Designing an antibody Fv against a CpXC domain-containing protein

How does one binding surface suit both oily and charged chemistry? The target, a CpXC domain-containing protein from a Chloroflexota bacterium, offers nonpolar side chains around a cysteine-proline motif, a strand with backbone groups open to hydrogen bonding, and scattered arginines and glutamates. A binder gains by covering nonpolar surface, but pays for each polar group it takes from water without supplying a partner.

The target sequence, possibly one domain of the protein: MRRESTRVVCGFGHQFETSVYRSANVTRAPELRQAIVSGQFNLTICPVCANESYADVPFLYHDTETSLRVWVYPDRNRHAREEILAKIRRAAVIVNTVLPTDRSGPELIFGLDELRDLIA

The starting Fv: VH: EVQLVESGAEVKKPGASVKVSCKASGYTFTAYFLHWVRQAPGQRLEWMGWISPDAGKAKYSQKFQDRVTITRDTSASTAYMELSSLRSEDTAIYYCARLSGFYMTGGVYKVTLDAAYWGQGTLVTVSS VL: QSALTQPASVSGSPGQSITISCTGTSSDIEDYDYLSWFQQHPGKAPKLMLYDVSKRASGVSSRFSGSKSGNTASLTISGLQAEDEADYYCSSGHFVLTLVFGGGTKLTVL

In silico complex, binder last:
Amino acid sequence: MRRESTRVVCGFGHQFETSVYRSANVTRAPELRQAIVSGQFNLTICPVCANESYADVPFLYHDTETSLRVWVYPDRNRHAREEILAKIRRAAVIVNTVLPTDRSGPELIFGLDELRDLIA
Amino acid sequence: EVQLVESGAEVKKPGASVKVSCKASGYTFTAYFLHWVRQAPGQRLEWMGWISPDAGKAKYSQKFQDRVTITRDTSASTAYMELSSLRSEDTAIYYCARLSGFYMTGGVYKVTLDAAYWGQGTLVTVSS
Amino acid sequence: QSALTQPASVSGSPGQSITISCTGTSSDIEDYDYLSWFQQHPGKAPKLMLYDVSKRASGVSSRFSGSKSGNTASLTISGLQAEDEADYYCSSGHFVLTLVFGGGTKLTVL
């Protein structure tokens, strides 16, 4: 599971390239679950000024031991819940990622706080 | 020619503090992070933390965060590492190092790891 | 653990090839290409040999090469020479803030 390149702008206006997870399989990589719990997941650092920030991008949280498969979107996107769900379900059919009826938990949540509450 | 010159060896008693300096030359001091890495005799390299000299902001490893303070004086192009509540297991060589750079292309900054510069190391001996 | 695992020692004869392994978690090795190798002779500061898994630092002999597979990175030294006798450390860091070193490997040239 590789990180993907993205561009961020720090609080002082520096645009920099960094790598983020768009998917976190915590069964394969249990250290990512700990990173989510501790506030270190997708944390970015500006190489010029050292400003820290969370890279607030959509990502898939996947835990096969609990059958949990949850998309985490930025909280600012909450008003688009139904549109996002439709896109998620359409994409799942195309890539054949639909699991049987043993899936647990929600398909979509907003923000890391909801994720931490779900996996606590 | 990039150079990092550290302060001289120190002998300390348990419970004391030590402050090691690292004077940089041959580059723009505020443009690069500086790291502190230690090595006890016969042991592995241990990362202690870094400082952004421009911002004055430091980050510490979890192991050292309660006892280490990293600072700088930009007018002297010098970084400092202070370790408090010393114990015998803190006997080590303490290095400052410039382990990364960055460049800008198309308005975007990118980090590079293609060069590393190390100070000569400062032996700190903690004995009763 | 937050440390990268290396063998404590390896040995080889002049002219042979040897490989030093560095094993970590997915977030240390597999997910990143920000992996470096340092050489350290006794009493000296470390010297950067490889960065970004397989790229040689300036002035480093082409006898030094690097690769990774899964959660294991490898440093290979071909045409082993007496001067290669040193300690070797891998490090993993996505950015300057997150640096993890391996336990080090002592290379002996017999």

Binder residues carry H: for the heavy chain or L: for the light, and target residues have no prefix. Numbering is sequential along each chain. However plausible, the structures and binding effects here are computed, not measured. Each design is made from the running best, initially the starting Fv, and compared with it.

1. H:Y109→L replaces a CDR-H3 tyrosine that rests against H14, F16 and V48 while its backbone hydrogen-bonds to the backbone of Q15 and E17. Introducing the leucine greatly decreases predicted affinity. The variant cannot be placed reliably on the target, so its contacts are unknown. Perhaps a branched aliphatic side chain cannot cover the surface that the flat ring does.

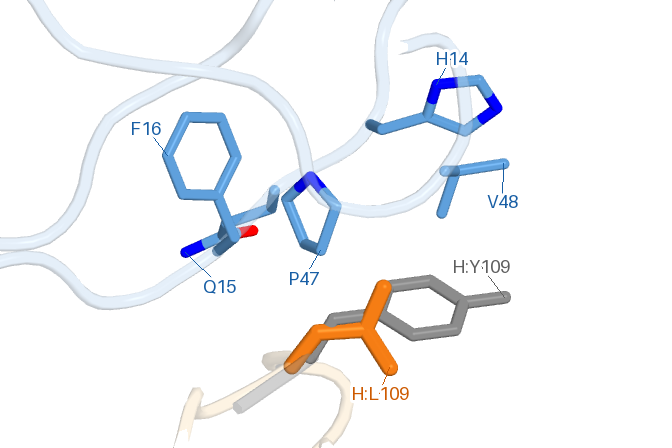
H:Y109→L, with the old side chain gray, the new one orange, and target residues H14, Q15, F16, P47 and V48 blue. In every panel, a dashed line is a polar contact in that particular model; the text follows the consensus of the predictions, so the two can differ.

2. H:K57→L + H:K59→T alters two CDR-H2 lysines. The first touches A50 and hydrogen-bonds to its backbone, and the second forms a salt bridge with E52. Relative to the running best, the pair is predicted to be strongly detrimental to binding. No dependable model of the complex emerges. Losing positive charge near E52 is a plausible cause, but the two effects cannot be separated.

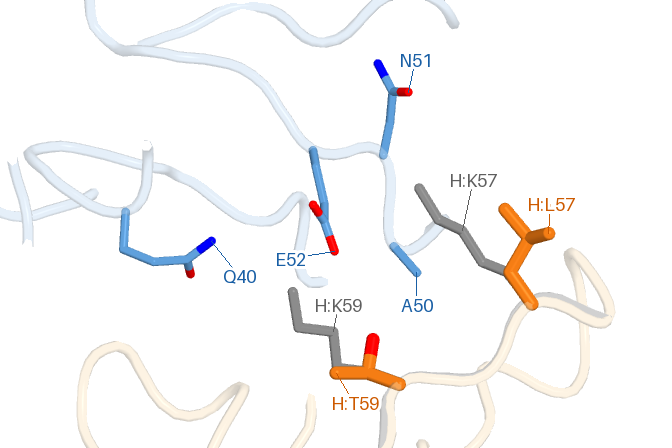
H:K57→L + H:K59→T laid onto the earlier design's pose, with Q40, A50, N51 and E52.

3. H:K110→R changes a CDR-H3 lysine that lies along E17 and forms a salt bridge with it. This variant is expected to bind the target better. Arginine keeps both interactions, although it also comes near the positive R7. Its broad guanidinium group may engage the carboxylate well enough to outweigh that repulsion. The replacement is carried forward.

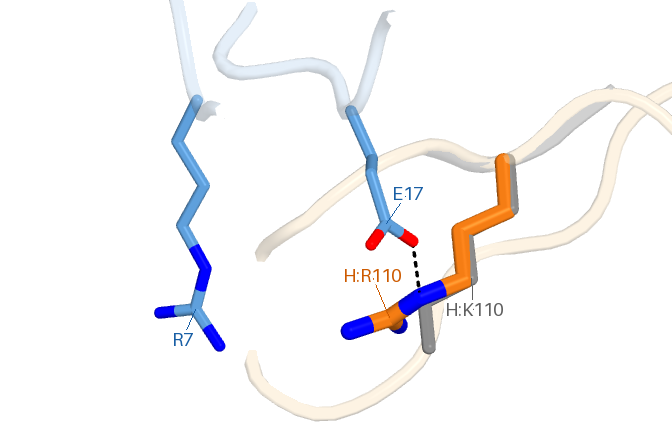
H:K110→R with target residues R7 and E17.

4. H:V108→I adds one carbon to a CDR-H3 side chain in contact with R7, Q15, F16 and E17. It would seem that this leaves predicted affinity about where it was. Isoleucine meets the same neighbors, and L:F95 gains contact with P47. The extra carbon presumably buries little more surface, and valine stays.

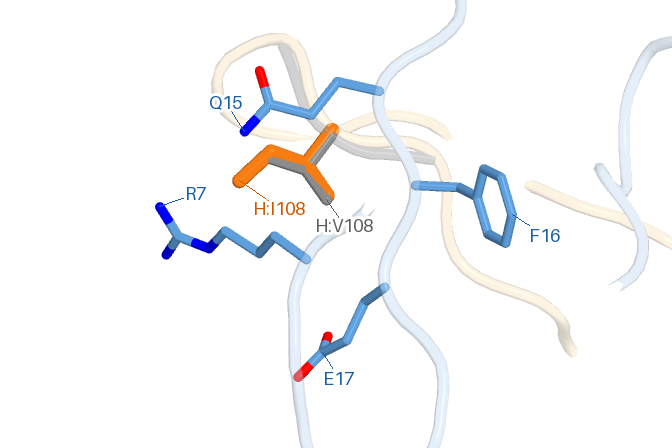
H:V108→I beside R7, Q15, F16 and E17.

5. H:G107→H puts a side chain on a CDR-H3 glycine that only grazes Q15. Introducing it decreases modelled affinity. Histidine touches Q15 just as lightly, so the contacts do not explain the loss. Glycine may permit a loop shape that is harder for histidine to adopt.

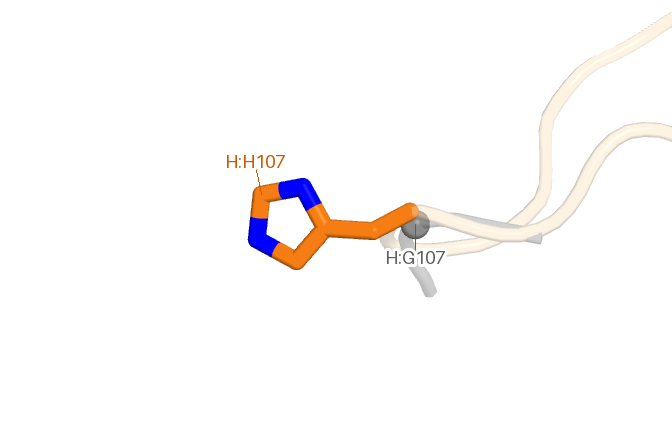
H:G107→H, with no target residue near enough to be drawn.

6. H:F33→Q exchanges a CDR-H1 ring lying against I45, P47 and A50 for an amide. The prediction is that this is roughly neutral for binding. Glutamine gives up that packing but hydrogen-bonds to the P47 backbone, while H:S52 and H:K59 gain hydrogen bonds to the backbones of V48 and A50, respectively. These polar gains may offset the nonpolar loss. The running best keeps phenylalanine.

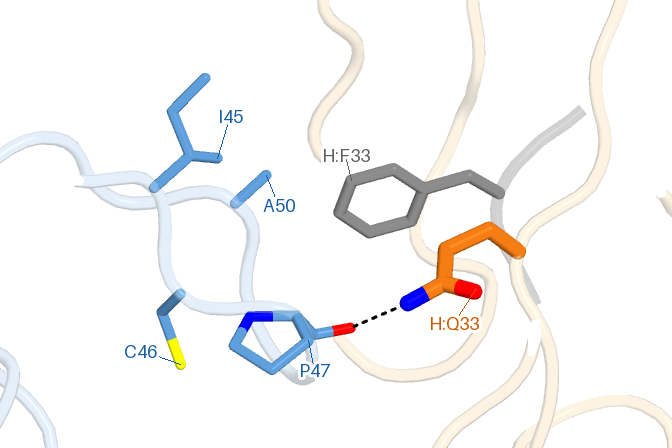
H:F33→Q with I45, C46, P47 and A50.

7. H:V111→L lengthens a CDR-H3 residue that sits against P47. The variant is predicted to bind worse. Leucine finds no lasting contact with the target, and L:D31 loses its hydrogen bond to Y21 while coming to touch R2. In this setting, the more compact valine appears to fit better beside the proline.

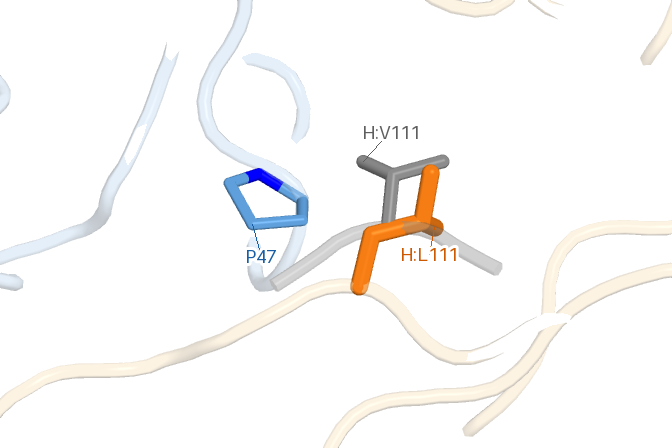
H:V111→L with target residue P47.

8. H:W50→V shrinks a CDR-H2 tryptophan that covers I45 and A50. This would seem to leave computed affinity lower. Valine makes no persistent contact with the target, probably because it is too short to span the gap that the indole fills.

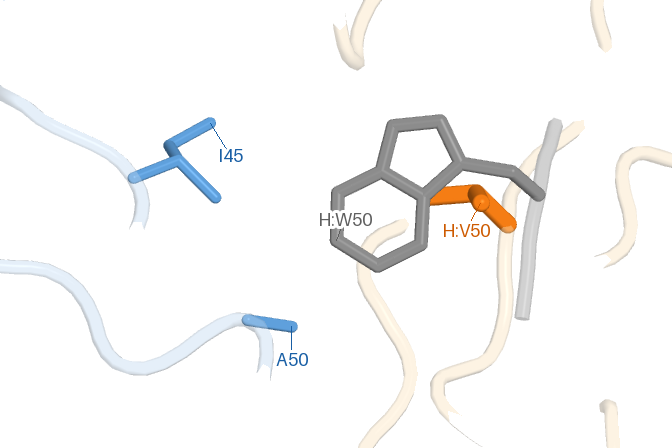
H:W50→V with I45 and A50.

9. L:D31→Q replaces a CDR-L1 aspartate that touches R3 and Y21 and hydrogen-bonds to the latter. Introducing glutamine sharply decreases predicted affinity. Yet it contacts M1, R2, R3 and Y21, and hydrogen-bonds to the backbone of the first three. The hydrogen bond to Y21 is gone, as is the packing of L:S27 against E31. A short, negative side chain may suit this arginine-rich terminus better. Added contacts need not mean a better design.

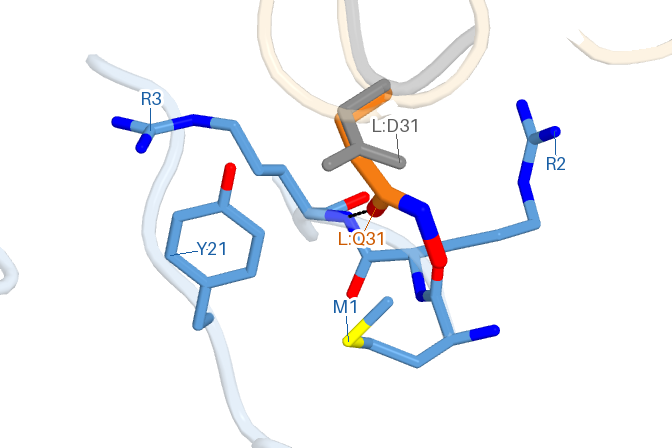
L:D31→Q with M1, R2, R3 and Y21.

10. L:Y32→H changes the next CDR-L1 residue, a tyrosine that leans on R3 and hydrogen-bonds to it. Relative to the running best, the replacement is predicted to be beneficial for binding. Histidine merely brushes R2 and R3, which does not explain the gain. Elsewhere, L:F95 settles against I45 and P47 while H:V111 loses touch with P47, so the benefit may come from repacking around the nonpolar patch. This design becomes the running best.

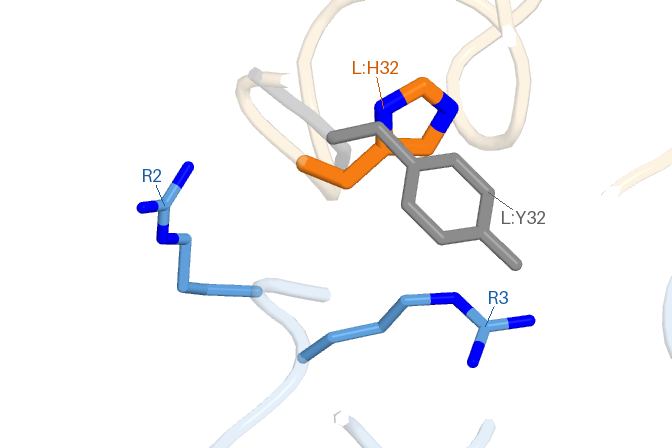
L:Y32→H with R2 and R3.

11. H:S52→H + H:F102→L alters a CDR-H2 serine in faint contact with C49 and A50, and a CDR-H3 phenylalanine lying on P47 and V48. The double variant is expected to bind better. Histidine presses against C49 and A50 and hydrogen-bonds to the V48 backbone, leucine retains the ring's contacts, and H:V111 regains P47. Closer enclosure of this target loop is a reasonable explanation, though neither replacement can be credited alone. Both are carried forward.

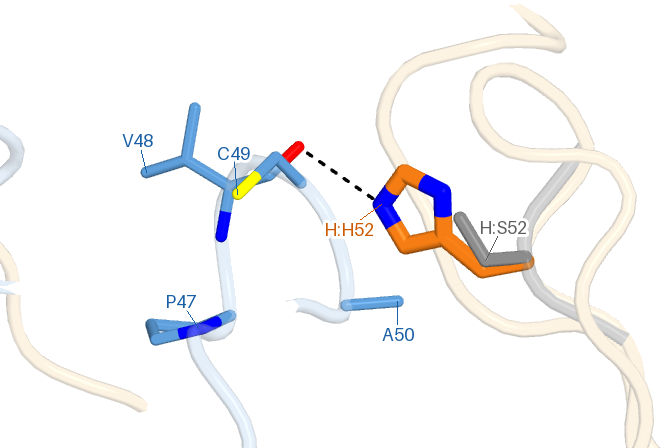
H:S52→H with P47, V48, C49 and A50.

12. H:V111→L + L:D28→E changes the valine against P47 together with a CDR-L1 aspartate that has no regular target contact. The pair would seem to leave modelled affinity about where it was, and is not kept. The glutamate also stays clear of the target. Unlike in design 7, leucine reaches P47, though H:L102 loses V48. The altered surroundings may accommodate leucine better, or the two replacements may offset each other.

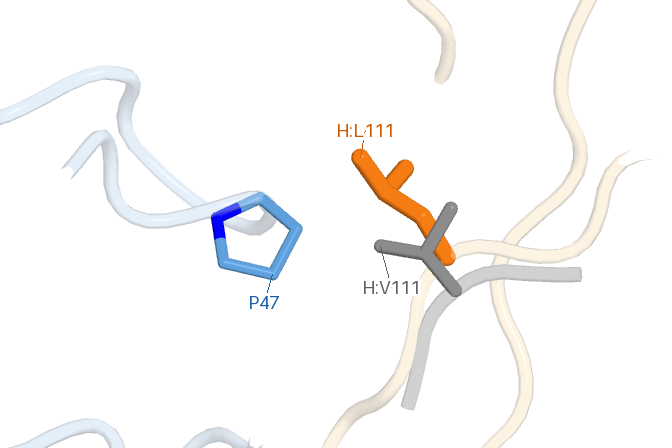
H:V111→L shown with P47.

13. H:M104→L + H:V111→L changes the same valine beside P47, along with a CDR-H3 methionine that does not consistently meet the target. Introducing both leaves predicted affinity essentially unchanged, so the running best stands. H:L104 remains off the target and H:L111 touches P47. H:H52 gains a hydrogen bond to the P47 backbone and L:D31 contacts R3, but H:L102 loses V48, and L:F95 loses I45 and P47. The gains and losses plausibly cancel.

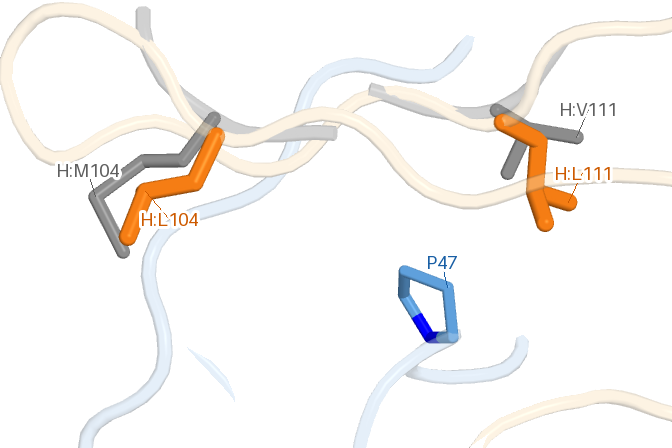
H:M104→L + H:V111→L with P47.

14. H:F33→E + H:Y109→N replaces two rings: the phenylalanine on I45, P47 and A50, and the tyrosine that touches H14, F16 and V48 and pairs its backbone with Q15 and E17. The combination is computed to be strongly detrimental to binding. Neither new residue holds a target contact, and the binder shifts position. Some contacts form elsewhere, but H:H52 loses its hold on V48 and C49, and H:K57 its salt bridge with E52. Smaller polar groups probably suit these nonpolar surfaces poorly. Design 1 suggests that losing the tyrosine could suffice, but the blame cannot be divided here.

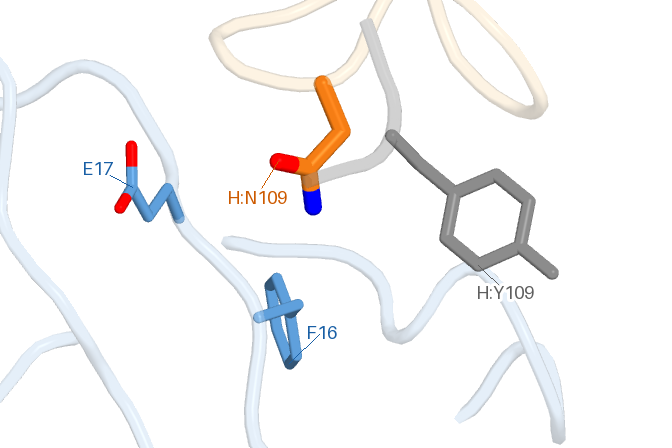
H:Y109→N with F16 and E17, the old binder laid onto the new pose.

15. H:A115→L enlarges a CDR-H3 alanine that has no sustained contact with the target. The variant is predicted to bind about equally well. Leucine makes no such contact either, although L:H32 now rests against R3. The position probably lies too far from the interface for the added bulk to matter, and alanine stays.

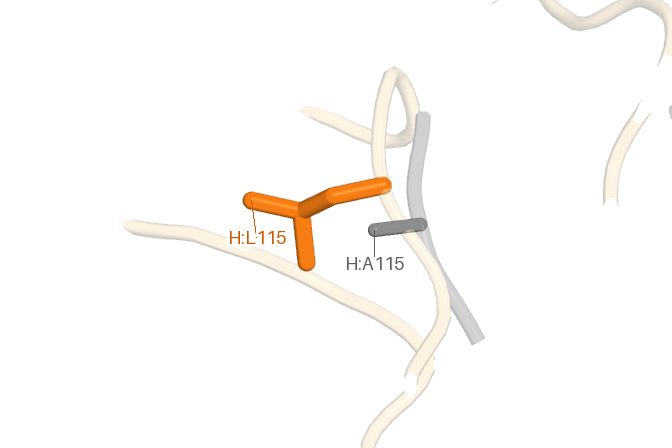
H:A115→L, with no target residue within drawing range.

The best overall is design 11, which carries H:S52→H + H:F102→L + H:K110→R + L:Y32→H. It is predicted to bind far better than the starting Fv, and its interface is modelled with confidence.

Its sequence: VH: EVQLVESGAEVKKPGASVKVSCKASGYTFTAYFLHWVRQAPGQRLEWMGWIHPDAGKAKYSQKFQDRVTITRDTSASTAYMELSSLRSEDTAIYYCARLSGLYMTGGVYRVTLDAAYWGQGTLVTVSS VL: QSALTQPASVSGSPGQSITISCTGTSSDIEDHDYLSWFQQHPGKAPKLMLYDVSKRASGVSSRFSGSKSGNTASLTISGLQAEDEADYYCSSGHFVLTLVFGGGTKLTVL

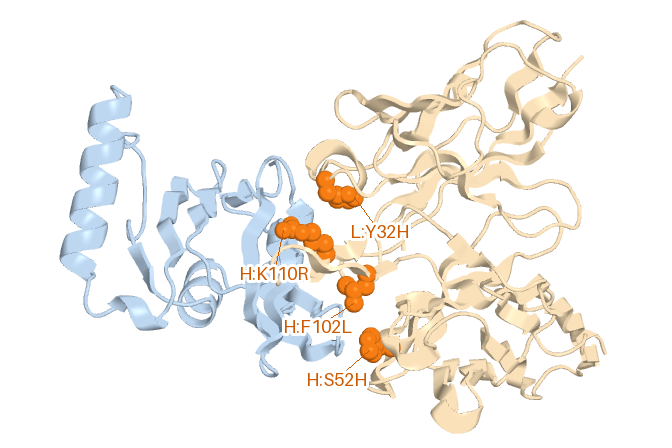
The whole final complex, with the target pale blue, the binder pale orange, and side chains that differ from the start as orange spheres.

What, then, does this target want? Along the strand from H14 to E17, the predictions favor a CDR-H3 that pairs backbone to backbone, with tyrosine at H:109, arginine at H:110 facing E17, valine or isoleucine at H:108, and glycine rather than histidine at H:107.

Around I45 to A50, they favor nonpolar cover from H:W50, H:L102, H:V111 and L:F95, together with hydrogen bonds to the target's backbone. Histidine at H:52 and leucine at H:102 are favored as a pair, and H:33 can offer either a phenylalanine ring or a hydrogen-bonding glutamine.

At the polar margins, they favor keeping the lysine pair at H:57 and H:59 near E52, aspartate at L:31 beside Y21, and histidine over tyrosine at L:32. The final model also matches L:E30 with R28 and L:D33 with R2, though neither position is varied. The changes to avoid, by these predictions, are removing the ring at H:109, stripping both CDR-H2 lysines, trading the L:31 carboxylate for a longer amide and, less severely, shrinking H:W50.